The target is a histidine kinase from Pleurocapsales, possibly just one domain of it: MSDNNMDDLLAQLKTELEPSSQALNRNQGVQKSPPPQSTSKLSIAQMLDELSKEIQSGRLRPDREPKQDSTPSKQVVRNSAKERDRLNALIDADYQKQAQKREAKLAELKRQEEAKIAEQQRRQQELIEAQKREELRERRRKEALREKARQWLKNLNPRSEEGQWFEEFSYSYEDKLQAAIDYLEAMRESGL

The starting design was a 63-residue minibinder: SKLEELKALRKLLRKALRKIRKAIKEAIKRGNKKEVERLRKLYLKVTIAYKKVDREIEKLESS

Co-folded model of the target and the binder:
Amino acid sequence: MSDNNMDDLLAQLKTELEPSSQALNRNQGVQKSPPPQSTSKLSIAQMLDELSKEIQSGRLRPDREPKQDSTPSKQVVRNSAKERDRLNALIDADYQKQAQKREAKLAELKRQEEAKIAEQQRRQQELIEAQKREELRERRRKEALREKARQWLKNLNPRSEEGQWFEEFSYSYEDKLQAAIDYLEAMRESGL
Amino acid sequence: SKLEELKALRKLLRKALRKIRKAIKEAIKRGNKKEVERLRKLYLKVTIAYKKVDREIEKLESS
């Protein structure tokens, strides 16, 4: 084995076994306010909802109150009124057509936004299920390790060299099973 | 000789284990749970090093 790893361990032992308490700066322990409030004063959903309401309940027609009776005189006014009525009808028809186009566009944008939200929810659900699978895998690993440690303790000869070392190691533990888990995991990681 | 060096190292590691065990007892007495956990990890590291050195000694002593 490399002697350099041993020298590093010995240096660590010297520093660890001569503890002079250094005052820990609590700079990171300063009171941290929560982050500032969200800066969105109006959500995009609120703005879209307000626009939808304005289109549906707003004026879909231009004003139709031309004051054609402000002292209209005779036939010239009547011919002018007929042409004015025909122009207003064309304007109304164009206005309705443009309103229908805007309404259709808003409906499409709403569908696109709902599709984005649904996809985002699916992706979030996939992450949650992946986390659950990982947690179950970790739980099963821990339980298998506990059973292994339980069997190892049952078969451990307390008079053997290993048994004597384990007794010295486990002295500080409240739960010897946990001490066995820690010991076996450290041995496995070291290739012993 | 290499065998003598390994035996000296084994003896040093055994002394370190005793010192760490004492430090753990003192940390428990003070109620410093973080220090207990840290020292337990160090104890495991030194125990593993001791076992590796002991295996090397055994290898060199068997023909």

The site had two parts: an N-terminal target helix presenting Met6, Leu9, Leu10, Leu13 and Leu17, and a C-terminal region where aromatics such as Trp165, Phe169 and Tyr183 sat among acidic residues. The binder lay against both with two helices. All structures and outcomes here came from computation, and nothing was measured at the bench.

Round 1 put tyrosine in place of both Leu9 and Leu42 of the binder, and alanine in place of Arg40. Against the target, this made for a far worse predicted binder. The two leucines had rested on the target's N-terminal helix, while Arg40, on helix 2, had hydrogen-bonded to target Ser172 and leaned on Tyr173. The variant could not be placed reliably. Lost hydrogen bonds or crowding by the tyrosines could be responsible, and the start remained the parent, the design on which the next round was built.

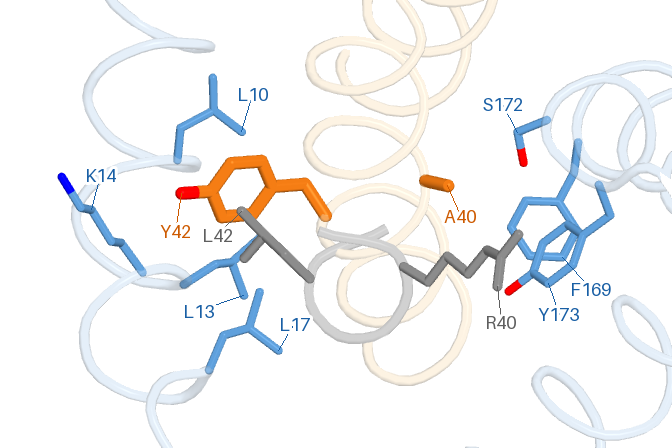
Tyrosine in place of Leu42 and alanine in place of Arg40 (old side chains gray, new orange), with target Leu13, Leu17, Ser172 and Tyr173 in blue. Only one of the repeated predictions is pictured each time, with dashes for its possible hydrogen bonds; the discussion ignores those that don't recur across predictions.

Round 2 tried phenylalanine in place of Leu12 and Tyr43, and tryptophan in place of Arg14. Versus the parent, it was predicted to bind worse. Each new ring found a partner: Phe12 reached target Leu17, Trp14 met target Trp165, and Phe43 kept target Phe169 while adding Glu168. Elsewhere, though, binder Leu9 and Leu42 lost some packing, and Lys51 lost its hydrogen bond to target Tyr183. Those losses may have outweighed the gains.

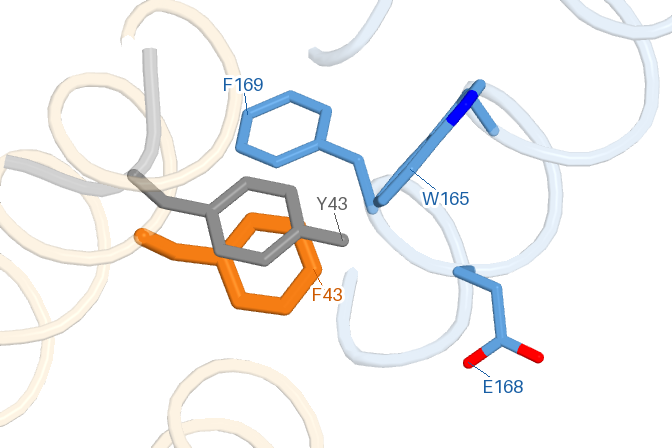
Phenylalanine in place of Tyr43, with target Trp165, Glu168 and Phe169.

Round 3 used serine in place of Ile24, valine in place of Lys25 and asparagine in place of Leu42. These substitutions compromised predicted affinity. Val25 still touched target Tyr171, but Ser24 had no steady partner, and Asn42 gave up the leucine's packing against target Gln12, Leu13 and Glu16. The binder shifted and lost its salt bridges to target Glu16 and Glu168. A short polar side chain was plausibly a poor match for that greasy N-terminal helix.

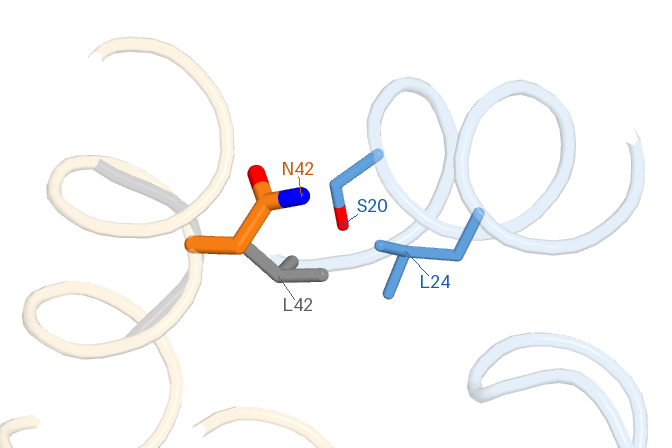
Asparagine in place of Leu42, with the old binder laid onto the new pose and target Ser20 and Leu24 drawn.

Round 4 brought arginine in place of Lys25, glycine in place of Arg40 and phenylalanine in place of Leu44. Modelled binding afterwards was far weaker, and no trustworthy complex emerged. Lys25 had lain on target Tyr171, and Leu44 had nestled among target Phe169, Asp182, Tyr183 and Ala186, where a ring may not fit. Glycine also removes the arginine's hydrogen-bonding group and tends to destabilize helices, so there was more than one suspect.

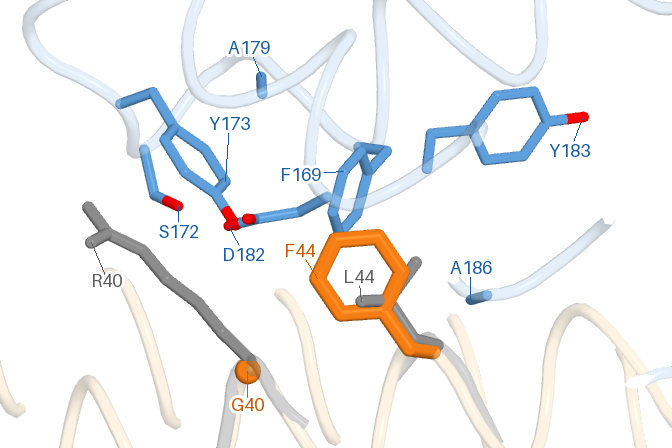
Phenylalanine in place of Leu44 and glycine in place of Arg40, laid onto the parent's pose beside target Phe169, Ser172, Tyr173 and Tyr183.

In round 5, methionine in place of both Leu12 and Arg40, with isoleucine in place of Arg55, made for a much poorer binder in the prediction. No dependable pose was found. Leu12 and Arg55 had only grazed target Leu10 and Leu192, respectively, so suspicion fell on position 40. Methionine is long and flexible, but cannot donate arginine's hydrogen bonds to target Ser172.

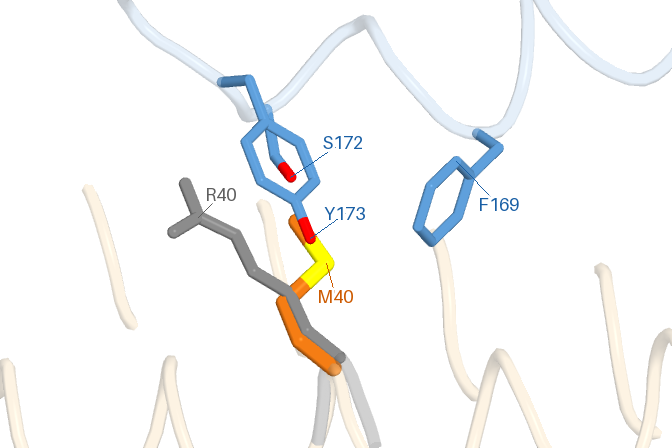
Methionine in place of Arg40, laid onto the parent's pose beside target Phe169, Ser172 and Tyr173.

Round 6 combined lysine in place of Arg38, phenylalanine in place of Leu44 and aspartate in place of Val53. Compared with the parent, it was expected to bind far worse, and its position on the target was unresolved. Arg38 had formed a salt bridge with target Glu16, which lysine could in principle keep, and Val53 had only brushed target Met6. Phe44 had now accompanied a collapse even with Arg40 intact, suggesting limited room there, although the new aspartate could also have hurt.

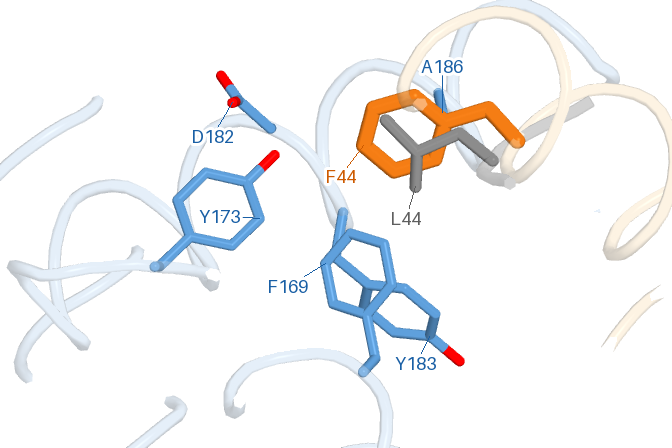
Phenylalanine in place of Leu44, with target Phe169, Asp182, Tyr183 and Ala186.

Round 7 put arginine in place of Lys25, lysine in place of Ile28 and leucine in place of Tyr43. The set greatly boosted predicted affinity and became the new parent. Where Ile28 had simply rested on target Ser172, Lys28 hydrogen-bonded to that residue's backbone and formed a salt bridge with target Glu174. Leu43 kept the contact with target Phe169, while Arg25 had no steady partner. Along helix 1, binder Arg10 and Arg14 both paired with target Glu161. Better charge pairing plausibly outweighed the loss of some contacts with target Ser172 and Tyr183, but no substitution was tested alone.

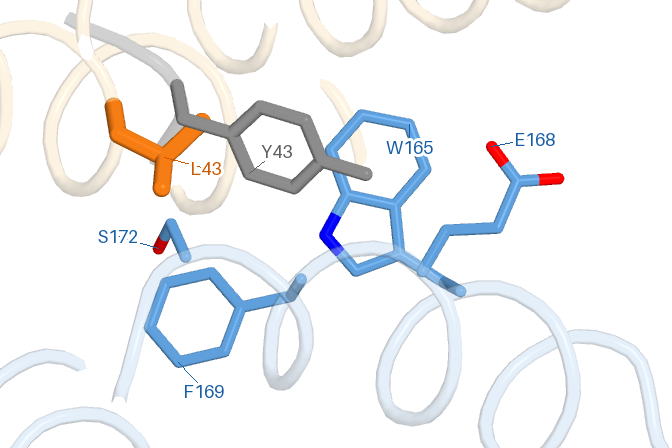
Leucine in place of Tyr43, with target Trp165, Glu168, Phe169 and Ser172.

Round 8 tried glutamate in place of Lys19, tryptophan in place of Leu43 and phenylalanine in place of Thr47. Computed binding was about the same, so the parent stayed. Position 19 had no steady contact either way. Trp43 added target Trp165 to its packing, while Phe47 gained target Met187 but lost the threonine's hydrogen bond to Trp165. The binder shifted, and Arg10 and Arg14 parted from target Glu161, so extra packing seems to have been offset by lost polar contacts.

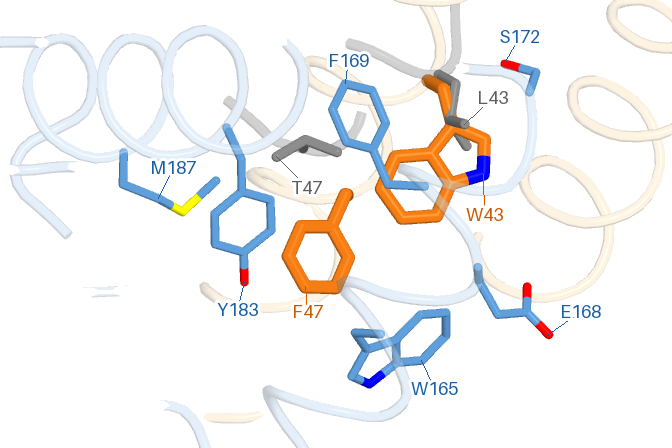
Phenylalanine in place of Thr47 and tryptophan in place of Leu43, with target Trp165, Phe169, Tyr183 and Met187.

Round 9 again used glutamate in place of Lys19 and tryptophan in place of Leu43, now with leucine in place of Arg21. This made for a better predicted binder, and it was carried forward. Arg21 had formed a salt bridge with target Glu168 and touched Tyr171. In a shifted pose, Leu21 lay against target Trp165, Glu168 and Phe169, Trp43 spanned target Trp165, Phe169 and Tyr183, and Glu19 met target Leu9. Covering the aromatic patch from both helices probably helped. The difference from round 8 could reflect gaining Leu21, keeping Thr47, or both.

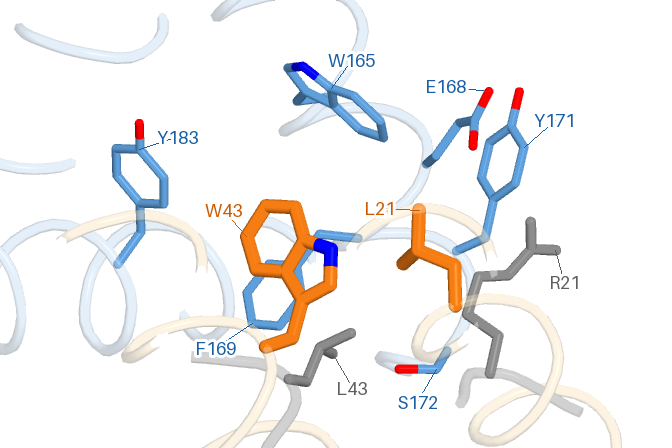
Leucine in place of Arg21 and tryptophan in place of Leu43, with target Trp165, Glu168, Phe169 and Tyr183.

Round 10 introduced methionine in place of Glu5, alanine in place of Glu19 and valine in place of Ile48. Versus the new parent, it was modelled to bind about equally well, and was not kept. Position 5 stayed out of contact, and Ala19 let go of target Leu9. The smaller Val48 lost target Ala186 but retained Met187, Ser190 and Leu192, which suggested that this spot tolerated a little trimming.

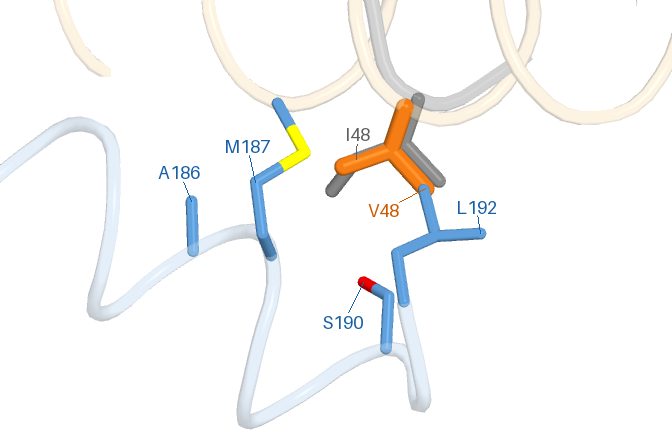
Valine in place of Ile48, with target Ala186, Met187, Ser190 and Leu192.

Round 11 had methionine in place of Glu19, leucine in place of Glu26 and isoleucine in place of Leu44. Together they lowered predicted affinity. Position 19 switched from target Leu9 to Leu17, and Leu26 removed a negative charge near target Asp3 without making a contact. Ile44 touched the same residues as the leucine had. Its different branching may have fitted less well, but the contacts did not explain the decline.

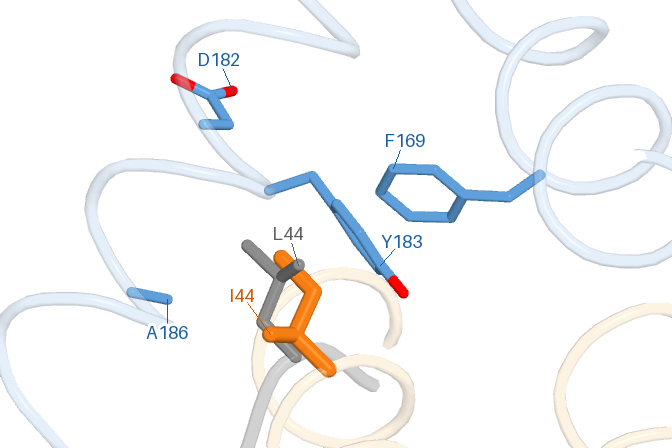
Isoleucine in place of Leu44, with target Phe169, Asp182, Tyr183 and Ala186.

Round 12 put asparagine in place of Ile24 and valine in place of both Ala49 and Lys51. Predicted binding was essentially unchanged, and the parent stood. Asn24 turned a glancing contact with target Ser172 into a hydrogen bond, and Val49 stayed on target Leu17. Val51 kept target Leu192 but lost Met187 and the salt bridge to Glu162. The gains and losses may have cancelled.

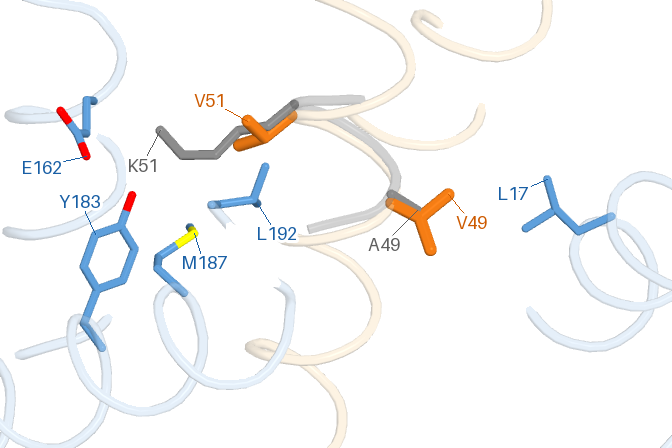
Valine in place of Lys51 and Ala49, with target Leu17, Glu162, Met187 and Leu192.

In round 13, valine in place of Ala16, tyrosine in place of Arg40 and isoleucine in place of Ala49 made for a far worse computed binder, with no credible pose. The alanines had sat by target Leu13 and Leu17, where added bulk might crowd the interface. Arg40 had been hydrogen-bonded to target Ser172 while lying against Phe169 and Tyr173, an arrangement that a rigid, neutral ring seems unlikely to reproduce.

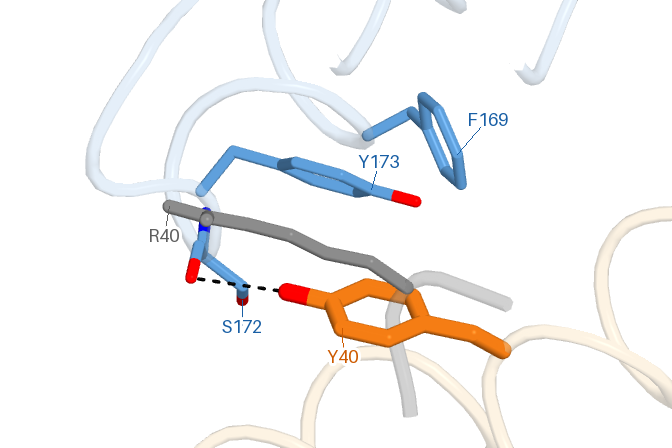
Tyrosine in place of Arg40, with target Phe169, Ser172 and Tyr173.

Round 14 tested leucine in place of Glu19, methionine in place of Leu42 and glutamine in place of Ile48. It was predicted to bind about as well as the parent, which was retained. Position 19 moved from target Leu9 to Met6, and Met42 only skimmed target Leu10, where leucine had packed. Gln48 lost target Met187 and Leu192 but hydrogen-bonded to the backbone of Ala186, perhaps making up for the reduced packing.

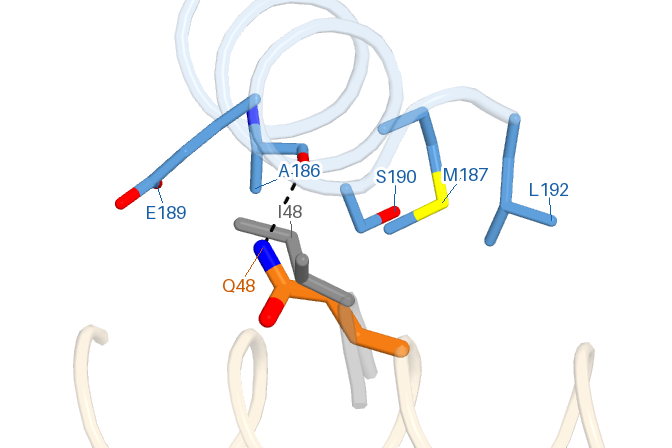
Glutamine in place of Ile48, with target Ala186, Met187, Ser190 and Leu192.

Round 15 used tyrosine in place of Arg18, threonine in place of Ile24 and histidine in place of Glu26. Modelled binding afterwards was weaker. Arg18 had lain against target Trp165, whereas Tyr18 found no steady partner. Thr24 still only grazed target Ser172, and His26 made no lasting contact. Binder Leu21 also left target Trp165, and Tyr50 lost its packing on target Glu161. Uncovering that region may have cost more than the binder gained from new packing on the target's N-terminal helix.

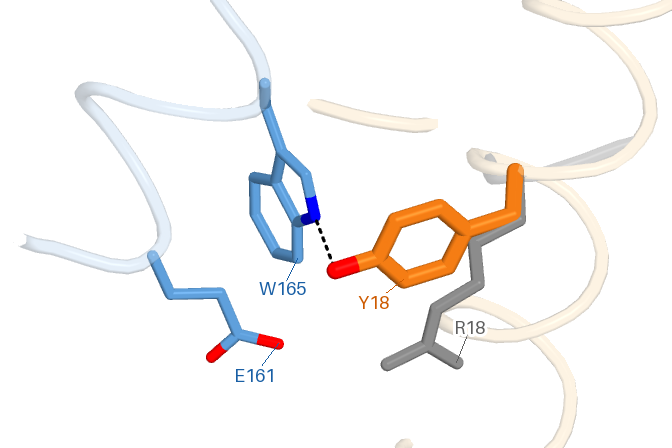
Tyrosine in place of Arg18, with the old binder laid onto the new pose and target Glu161 and Trp165 drawn.

The best design overall came from round 9 and was predicted to bind far better than the start. It carried Glu19, Leu21, Arg25, Lys28 and Trp43: SKLEELKALRKLLRKALREILKAIREAKKRGNKKEVERLRKLWLKVTIAYKKVDREIEKLESS

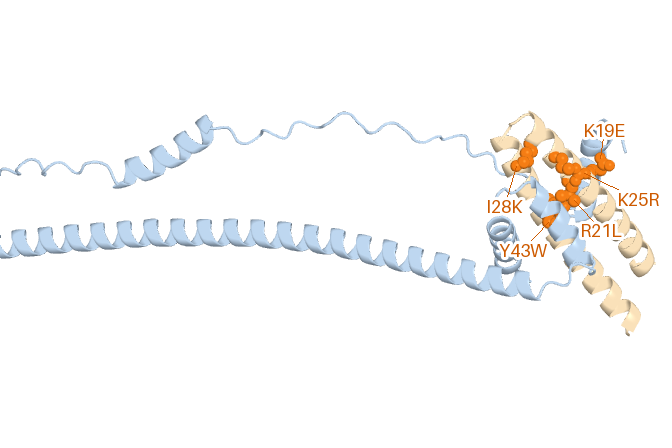
The whole final complex, with the target pale blue, the binder pale orange and side chains that differ from the start as orange spheres.

Since substitutions always came in groups, the lessons for single positions are inferences. The predictions favored covering the target's aromatic patch of Trp165, Phe169 and Tyr183, using tryptophan at binder position 43, leucines at 17, 21 and 44, and arginine at 18. Around that core they favored polar partners: Arg40 and Lys28 donating hydrogen bonds to target Ser172, and Arg14 and Tyr50 engaging target Glu161. Binder leucines at 9, 12, 13 and 42 supplied nonpolar cover for the target's N-terminal helix. Binder positions 19, 48 and 51 looked more forgiving.

The clearest thing to avoid was replacing Arg40, since every variant lacking it was predicted to bind far worse. The predictions also went against designs with phenylalanine or isoleucine at 44, tyrosine or asparagine at 42, or less cover over target Trp165.